# Shaping a minibinder against cobyric acid synthase

The target is the GATase cobBQ-type domain of cobyric acid synthase from Cereibacter sphaeroides.

Target sequence: ALTVAWLAFSRVANFDDLDPLKQEPGLTVRMVRPGQPIPAEADLVILPGTKSTRGDLAFLRAQGWDVDLRAHHRRGGRVLGICGGYQMLGRSVADPEGLEGAPGVTEGLGLLDVETVMHPDKRLTRVAGRHRASGAELTGYEIHIGATEGPDCARPFAEIEGRPEGATSADGRVVGSYLHGMFGADGF

Starting binder: NDDDDDDRAENARLYSAALMIGIIFTIVFDDFGPDHPLWRAFDRAVFAYLRALRRGASQRRIRRAYRAFVRAMLALIAERRRRRRRERRR

A model of the two together, with the target as the first chain:
């Protein structure tokens, strides 16, 4: 079976979105709760969206999940970061205006060659696009709460209204994107 | 009218799940390449299933597309397992 590990940053991390995936033959979905290690058998680890990137990065480190993720990556494991999870994967996350709390810069996990600076530019925008690797059509929300740039953005996750979005590591094993809620019904 | 809304909601949930699986597979099976026959078969099957769900095809056609999608998914997983065994022997 293909094992997908999903990191639970919030106390109510049990999203209904995972139920359909759990029903598929050949897939094993593991919710990784605080106090649990990331399972060694995971083929993919997902860092979901969060409201406090730097706070949950500290939380992630407190759980030892940073060490687990590096071991996972060394074994050839794959990683997907969404929104705040994408930001965590880079080299650094800067919040000079204190949008999430105290101003500052936090060192990222370093699995993507990107850097993030938080900005109060835009809010939630409903978008349509195309997943670059599969060609699949996407609908969802693009959260513009920061700017993420760097060499890995030359390999985007998606094309959103004619613009590239997201990042992929050079070896193709780590992917990040700001698309959130892209699995909702609104695009039907 | 309520039946149509229920069907659309269910198809949307199934669409979202299948799309997530498609995305996961593009990340996990990246090393197969876009021209690998099992990858192409999976890509075709997942898009056929997504299309059937979006169009609101008959339940018979949706189930047929789902079965093809599952078969292609399992074929990829099995081949990955075979590759990993070969790599360990080297």
């Amino acid at each position: 079976a293909l094992t997908v590990a999903w990191l639970a940053f919030s106390r109510v991390a049990n999203f209904d979105d995972l139920d359909p995936l759990k029903q598929e033959p050949g897939l094993t979905v593991r919710m990784v709760r605080p106090g649990q290690p990331i399972p060694a058998e995971a083929d993919l680890v997902i860092l979901p969206g969060t409201k406090s990137t730097r706070g949950d990065l500290a939380f992630l480190r407190a759980q030892g999940w940073d060490v687990d993720l590096r071991a996972h990556h060394r074994r050839g494991g794959r990683v997907l970061g969404i929104c705040g999870g994408y930001q965590m994967l880079g080299r650094s996350v800067a919040d000079p205006e204190g949008l999430e709390g105290a101003p500052g810069v936090t060192e990222g996990l370093g699995l993507l060659d990107v850097e993030t600076v938080m900005h109060p530019d835009k809010r939630l925008t409903r978008v349509a696009g195309r997943h670059r690797a599969s060609g699949a059509e996407l609908t969802g929300y693009e959260i513009h709460i920061g700017a993420t740039e760097g060499p890995d953005c030359a390999r985007p996750f998606a094309e959103i209204e004619g613009r590239p979005e997201g990042a992929t590591s050079a070896d193709g094993r780590v992917v990040g994107s700001y698309l959130h809620g892209m699995f909702g019904a609104d695009g039907f | 009218n309520d039946d149509d809304d229920d069907d659309r909601a269910e198809n949307a949930r199934l669409y979202s799940a299948a799309l997530m699986i498609g995305i996961i597979f593009t990340i996990v099976f990246d090393d197969f390449g876009p021209d690998h026959p099992l990858w192409r078969a999976f890509d075709r099957a997942v898009f056929a299933y997504l299309r059937a769900l979006r169009r609101g095809a008959s339940q018979r056609r949706i189930r047929r597309a789902y079965r093809a999608f599952v078969r292609a998914m399992l074929a990829l997983i099995a081949e990955r397992r075979r590759r990993r065994r070969r790599e360990r022997r080297r």

Every structure and binding outcome here is computed, and none is measured.

## The middle of the binder's first helix

Round 1. Binder Met20 rests against target Leu21 and Phe183, while binder Gly22 has no steady partner. Is binding worse after Met20Gln + Gly22Val?

Prediction: No, it is better, and this becomes the current lead. Gln20 only grazes target Leu21, and Val22 target His131 and Ser134. Such faint contacts do not explain the gain.

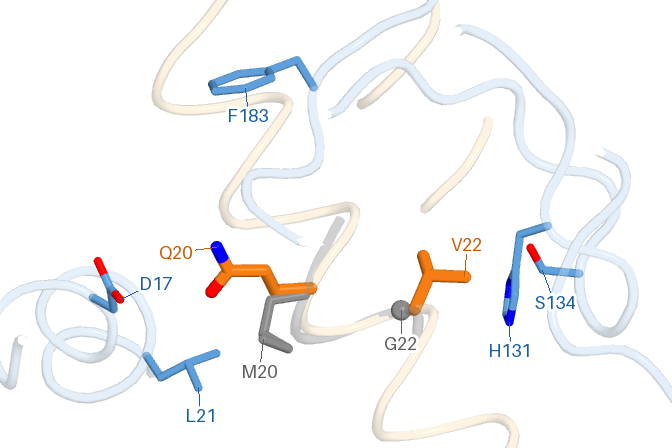
Met20Gln + Gly22Val, with old side chains gray, new ones orange, and target residues including Leu21, His131 and Phe183 blue. Throughout, dashed lines are the polar contacts of just the one model drawn; the text goes by what most predictions agree on, which may be fewer bonds.

Round 2. Binder Gln20 grazes target Leu21, Asp30 pairs with target Arg78, and Phe47 lies against target Ser134 and Ala136. Does Gln20Asp + Asp30Tyr + Phe47Tyr hold the target more firmly than the current lead?

Prediction: No, less firmly. Asp20 and Tyr30 find new contacts, but the salt bridge disappears and Tyr47 disengages. Placing a charge beside greasy target Leu21 and Phe183 may also be costly.

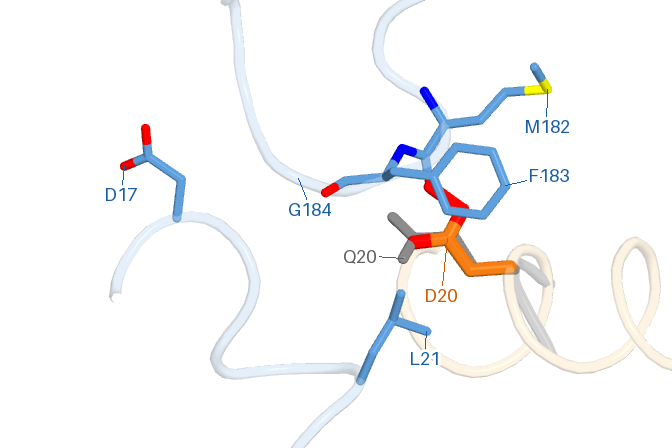
Gln20Asp with target Leu21, Met182 and Phe183.

Round 3. Binder Tyr15 hydrogen-bonds to the target's Glu137 backbone, Ser16 brushes target Met182, and Asp30 pairs with target Arg78. Would Tyr15Asn + Ser16Phe + Asp30Glu be a step backward?

Prediction: No, more like standing still. Glu30 preserves the salt bridge, Asn15 meets target Phe188, and Phe16 reaches target Pro20 and Phe183, perhaps balancing packing lost elsewhere.

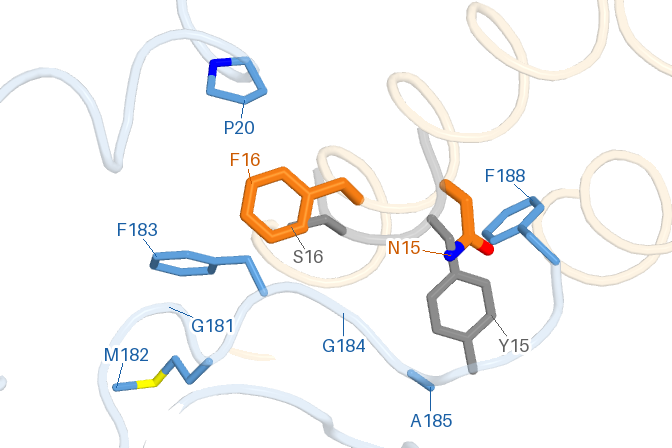
Tyr15Asn + Ser16Phe with target Pro20, Phe183 and Phe188.

Round 4. Binder Ile24 nestles against target Leu21 and Leu44, and Val28 against target Leu2, while binder Arg13 is unengaged. Is binding worse after Arg13Phe + Ile24Met + Val28Lys?

Prediction: Yes, far worse, with no reliable bound arrangement. Reshaping one hydrophobic contact and charging another could be responsible, though the replacements cannot be separated.

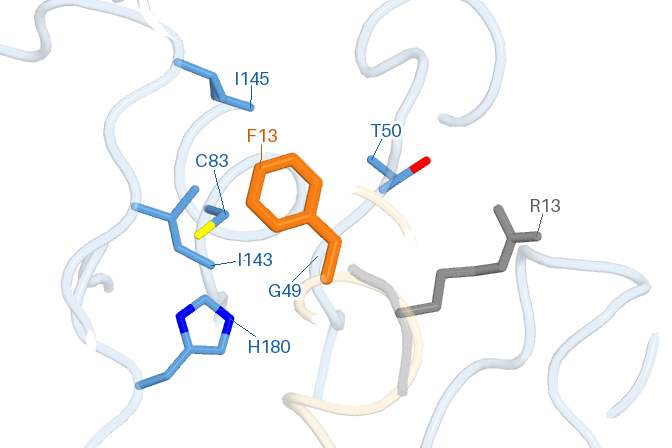
Arg13Phe, with the old binder overlaid on the new pose, near target Cys83, Ile143 and His180.

Round 5. Binder Ala12 has no steady partner, and Thr26 meets target His131, Ala133 and Ser134. Does Ala12Arg + Thr26His tighten the hold?

Prediction: No, it is about as firm. His26 keeps the same partners, and Arg12 reaches target Phe188 without evident benefit.

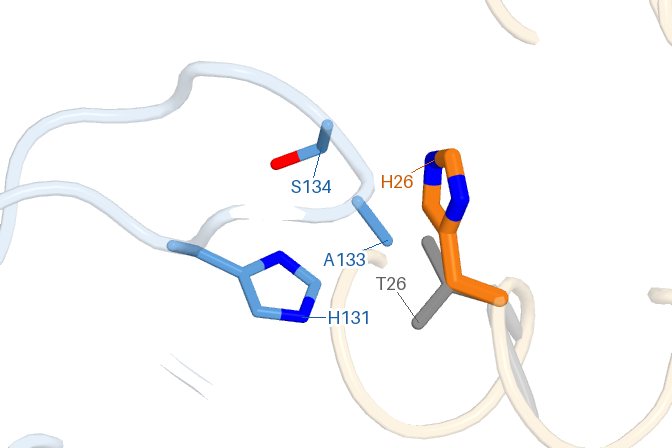
Thr26His with target His131, Ala133 and Ser134.

## The hydrophobic face and its flanking helices

Round 6. Binder Leu19 touches target Leu138, Arg54 pairs with target Glu137, and Leu74 meets target Pro25. Would Leu19Val + Arg54Leu + Leu74Pro set the binder back?

Prediction: No, it stays about level, despite losing that salt bridge and putting proline in a helix. New contacts, including Val19 against target Phe183, may compensate.

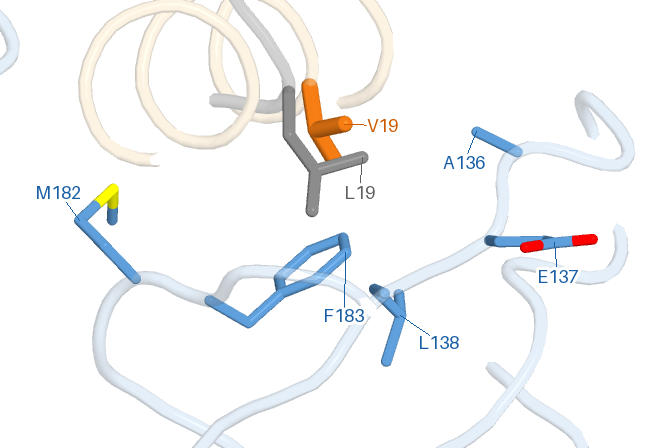
Leu19Val with target Leu138 and Phe183.

Round 7. Binder Phe29 skims target Leu2, and Arg80, on the third helix, forms a salt bridge with target Asp43. Does binding suffer after Phe29Ser + Arg80Val?

Prediction: No, it is about the same. Ser29 makes no lasting contact and Val80 only brushes target Leu2, suggesting that this bridge is dispensable.

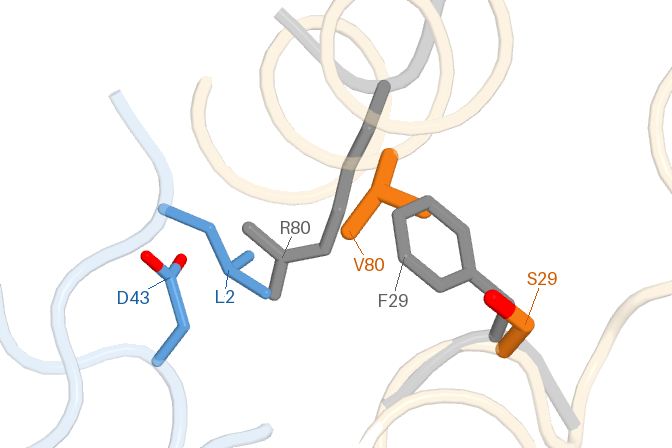
Phe29Ser + Arg80Val with target Leu2 and Asp43.

Round 8. Binder Ile21 sits among target Leu21, Glu24 and Leu27, while binder Phe29 skims target Leu2. Is the target held more firmly after Ile21Glu + Phe29Tyr?

Prediction: No, far less firmly, and the binder cannot be placed with confidence. A carboxylate probably fits poorly between leucines and another acid, although Tyr29 may contribute.

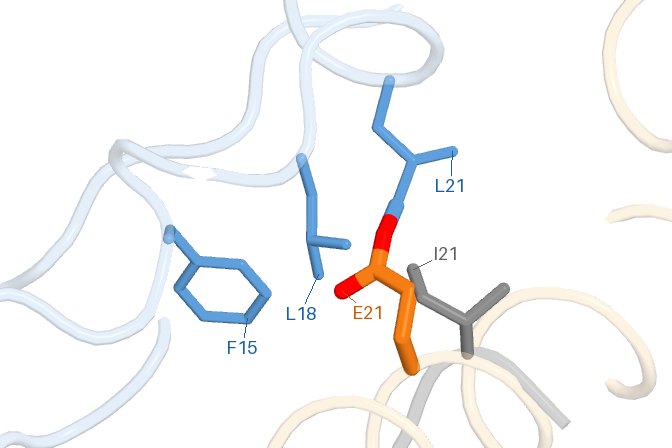
Ile21Glu, with the old binder overlaid on the new pose, near target Phe15, Leu18 and Leu21.

Round 9. Binder Ile21 fills that same patch, and Gln20 grazes target Leu21. Would Gln20Ala + Ile21Thr be a step backward?

Prediction: Yes, binding worsens. Ala20 settles against target Leu21 and Phe183, but Thr21 scarcely reaches isoleucine's partners. Threonine is plausibly too small and polar here.

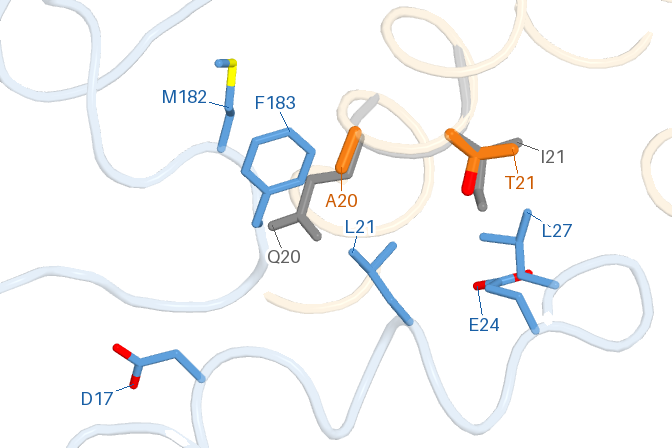
Gln20Ala + Ile21Thr with target Leu21, Glu24, Leu27 and Phe183.

## Around target Arg78, Glu24 and Ser134

Round 10. Binder Thr26 meets target His131, Ala133 and Ser134; the binder's loop residue Asp30 pairs with target Arg78; and Met73 leans on target Pro25. Is binding worse after Thr26Ser + Asp30Ser + Met73Arg?

Prediction: No, it is better, giving a new current lead. Ser26 makes only light contact, but Ser30 hydrogen-bonds to the target's Arg78 and Gly172 backbone. Binder Arg73 pairs with target Glu24 and bonds to the target's Pro25 backbone. Either set of polar contacts may supply the gain.

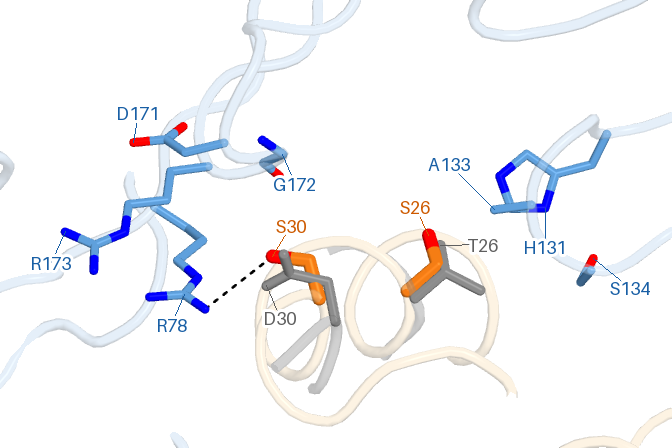
Thr26Ser + Asp30Ser with target Arg78, His131 and Gly172.

Round 11. Binder Gln20 now contacts target Leu21, Met182 and Phe183. Binder Val22 brushes target His131 and Ser134, and binder Arg81 skims target Ala1. Does Gln20Met + Val22Gly + Arg81Glu strengthen the hold?

Prediction: No, it stays about as firm. Met20 fits among target Trp6, Leu18, Leu21 and Phe183, while the other replacements lose touch. The first round's changes seem unnecessary in this setting.

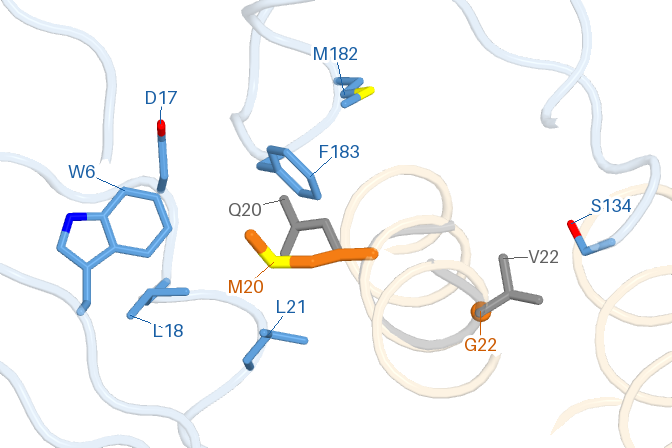
Gln20Met + Val22Gly with target Trp6, Leu18, Leu21 and Phe183.

Round 12. Binder Ser26 lightly touches target His131 and Ala133, and binder Ser30 bonds to target Arg78 and Gly172. Would Ser26His + Ser30Asn be a step backward?

Prediction: No, a slight step forward, and this becomes the current lead. His26 sits against target His131, Ala133 and Ser134. Binder Asn30 keeps serine's bonds and adds the target's Asp171 backbone. Longer reach at either position may help.

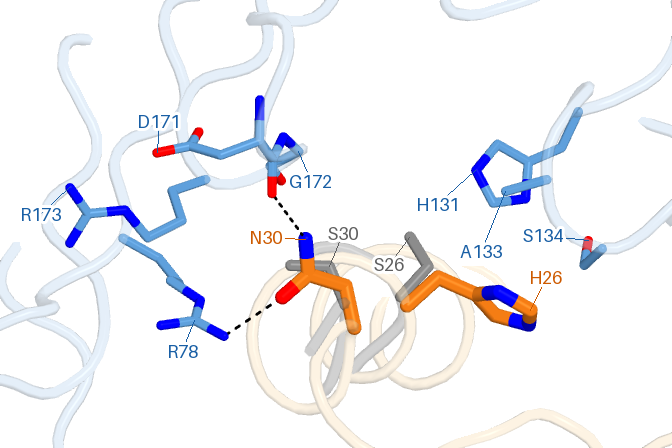
Ser26His + Ser30Asn with target Arg78, His131, Ser134 and Asp171.

Round 13. Binder Val22 brushes target His131 and Ser134, while binder Arg73 engages target Glu24 and Pro25. Is binding worse after Val22Gln + Arg73Leu?

Prediction: Probably yes. Gln22 hydrogen-bonds to target Ser134 and Leu73 meets target Leu27, but these may not repay the loss of arginine's polar contacts.

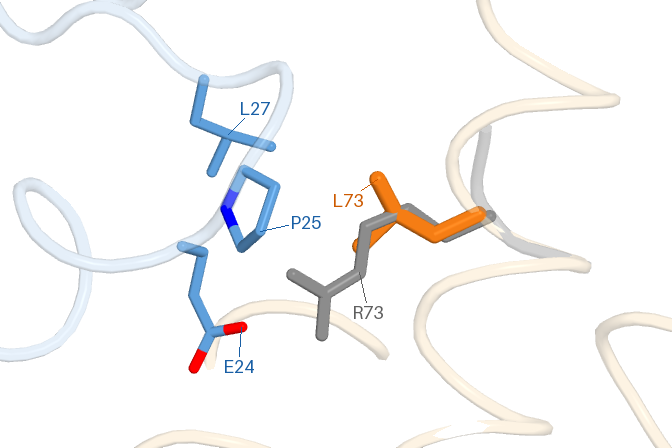
Arg73Leu with target Glu24, Pro25 and Leu27.

## The edge near target Met182

Round 14. Binder Asp2 and His36 lack steady partners, and Ser16 grazes target Gly181 and Met182. Does Asp2Gly + Ser16Thr + His36Asp give a firmer hold?

Prediction: No, about the same. Thr16 grazes the same residues and the others remain unengaged, which likely explains the indifference.

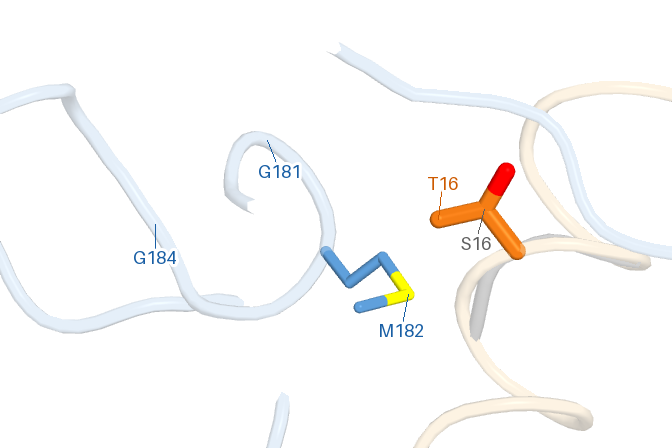
Ser16Thr with target Gly181, Met182 and Gly184.

Round 15. Binder Ser16 skims that same edge, Arg44 is unengaged, and Leu50 just reaches target Ala136. Would Ser16Thr + Arg44Ala + Leu50Met lose ground?

Prediction: No, it roughly holds its place. Thr16 brushes target Met182 and Met50 target Ala136, contacts presumably too light to matter.

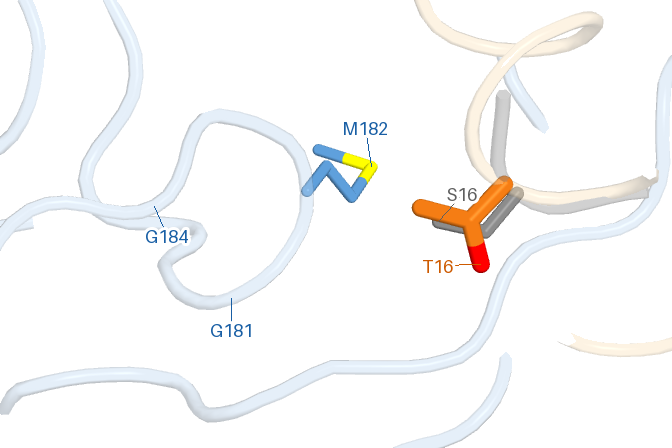
Ser16Thr beside target Gly181, Met182 and Gly184.

## The binder's loop and the patches at target Leu27 and Leu2

Round 16. Binder Asn30 bonds to target Arg78, Asp171 and Gly172, and binder Arg73 to target Glu24 and Pro25. Is binding worse after Asn30Asp + Arg73Met?

Prediction: Yes, it is worse. Asp30 pairs with target Arg78, but binder Asp31 loses its own bridge there, and Met73 merely leans on target Pro25. The lost backbone hydrogen bonds and bridge to target Glu24 are likely costs.

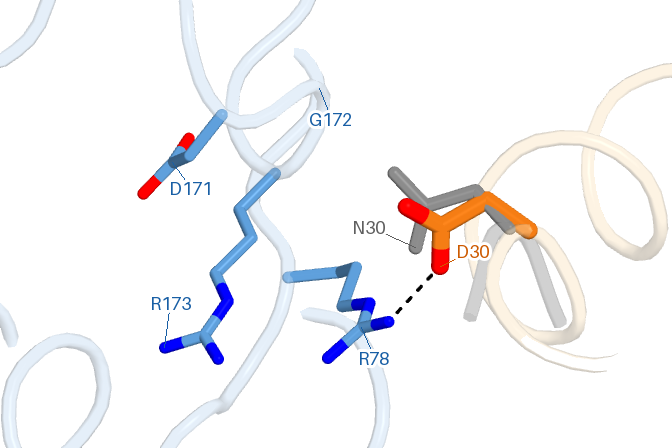
Asn30Asp with target Arg78, Asp171 and Gly172.

Round 17. Binder Ile21 lies against target Glu24 and Leu27, while binder Asp31 and Arg73 pair with target Arg78 and Glu24, respectively. Does Ile21Thr + Asp31Pro + Arg73Met hold the target more firmly?

Prediction: No, far less firmly. Thr21 hardly reaches its partners, while Pro31 and Met73 trade salt bridges for simple packing. These losses probably add up.

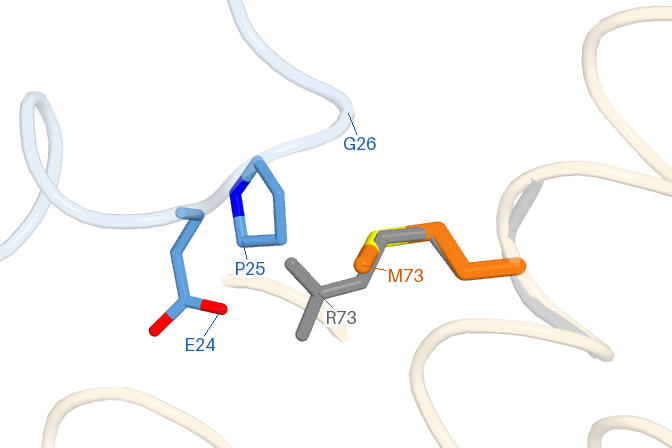
Arg73Met with target Glu24, Pro25 and Gly26.

Round 18. Binder Ile21 touches target Glu24 and Leu27, and binder Val28 touches target Leu2 and Arg78. Would Ile21Phe + Val28Leu be a step backward?

Prediction: No, more like standing still, so the current lead stays. Phe21 adds target Leu21 and Leu28 adds target Asp43. Larger hydrophobic side chains appear tolerated but unrewarded.

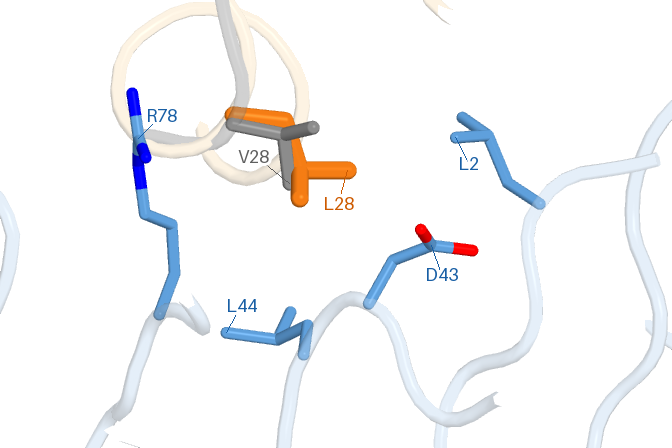
Val28Leu with target Leu2, Asp43 and Arg78.

## The whole interface

The best design comes from round 12 and is predicted to bind far better than the start. Relative to that start, it carries Met20Gln + Gly22Val + Thr26His + Asp30Asn + Met73Arg.

Final binder: NDDDDDDRAENARLYSAALQIVIIFHIVFNDFGPDHPLWRAFDRAVFAYLRALRRGASQRRIRRAYRAFVRARLALIAERRRRRRRERRR

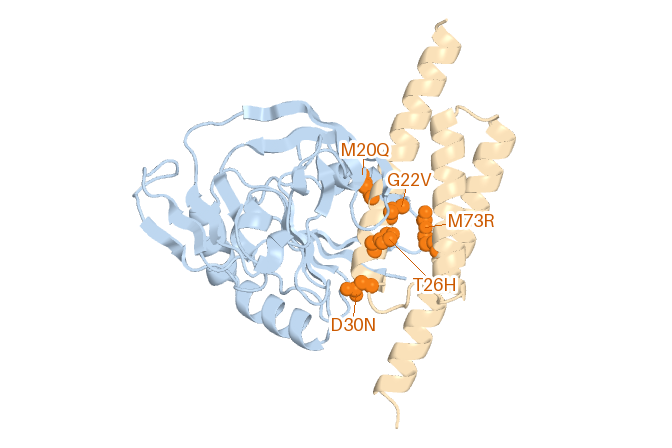
The final complex, with the target pale blue, the binder pale orange and side chains that differ from the start as orange spheres.

What does this target want? The predictions favor a hydrophobic face on the binder's first helix: Ile21 against target Leu27, Ile23 against target Phe157, Ile24 against target Leu44, Ile27 against target Leu80, and Phe25 and Val28 against target Leu2. Binder positions 21 and 28 accept larger nonpolar residues, while 23, 25 and 27 are untested.

Around that face, they favor well-placed polar groups: Asn30 bonding to target Arg78 and nearby backbone, Asp31 pairing with that same arginine, and Arg73 engaging target Glu24 and Pro25. Binder position 26 accommodates histidine, and position 20 glutamine or methionine.

They disfavor designs with glutamate or threonine at binder position 21, aspartate at 20, lysine at 28 alongside methionine at 24, or a nonpolar substitute for Arg73. Each of these arrives with other replacements, so individual blame remains an inference.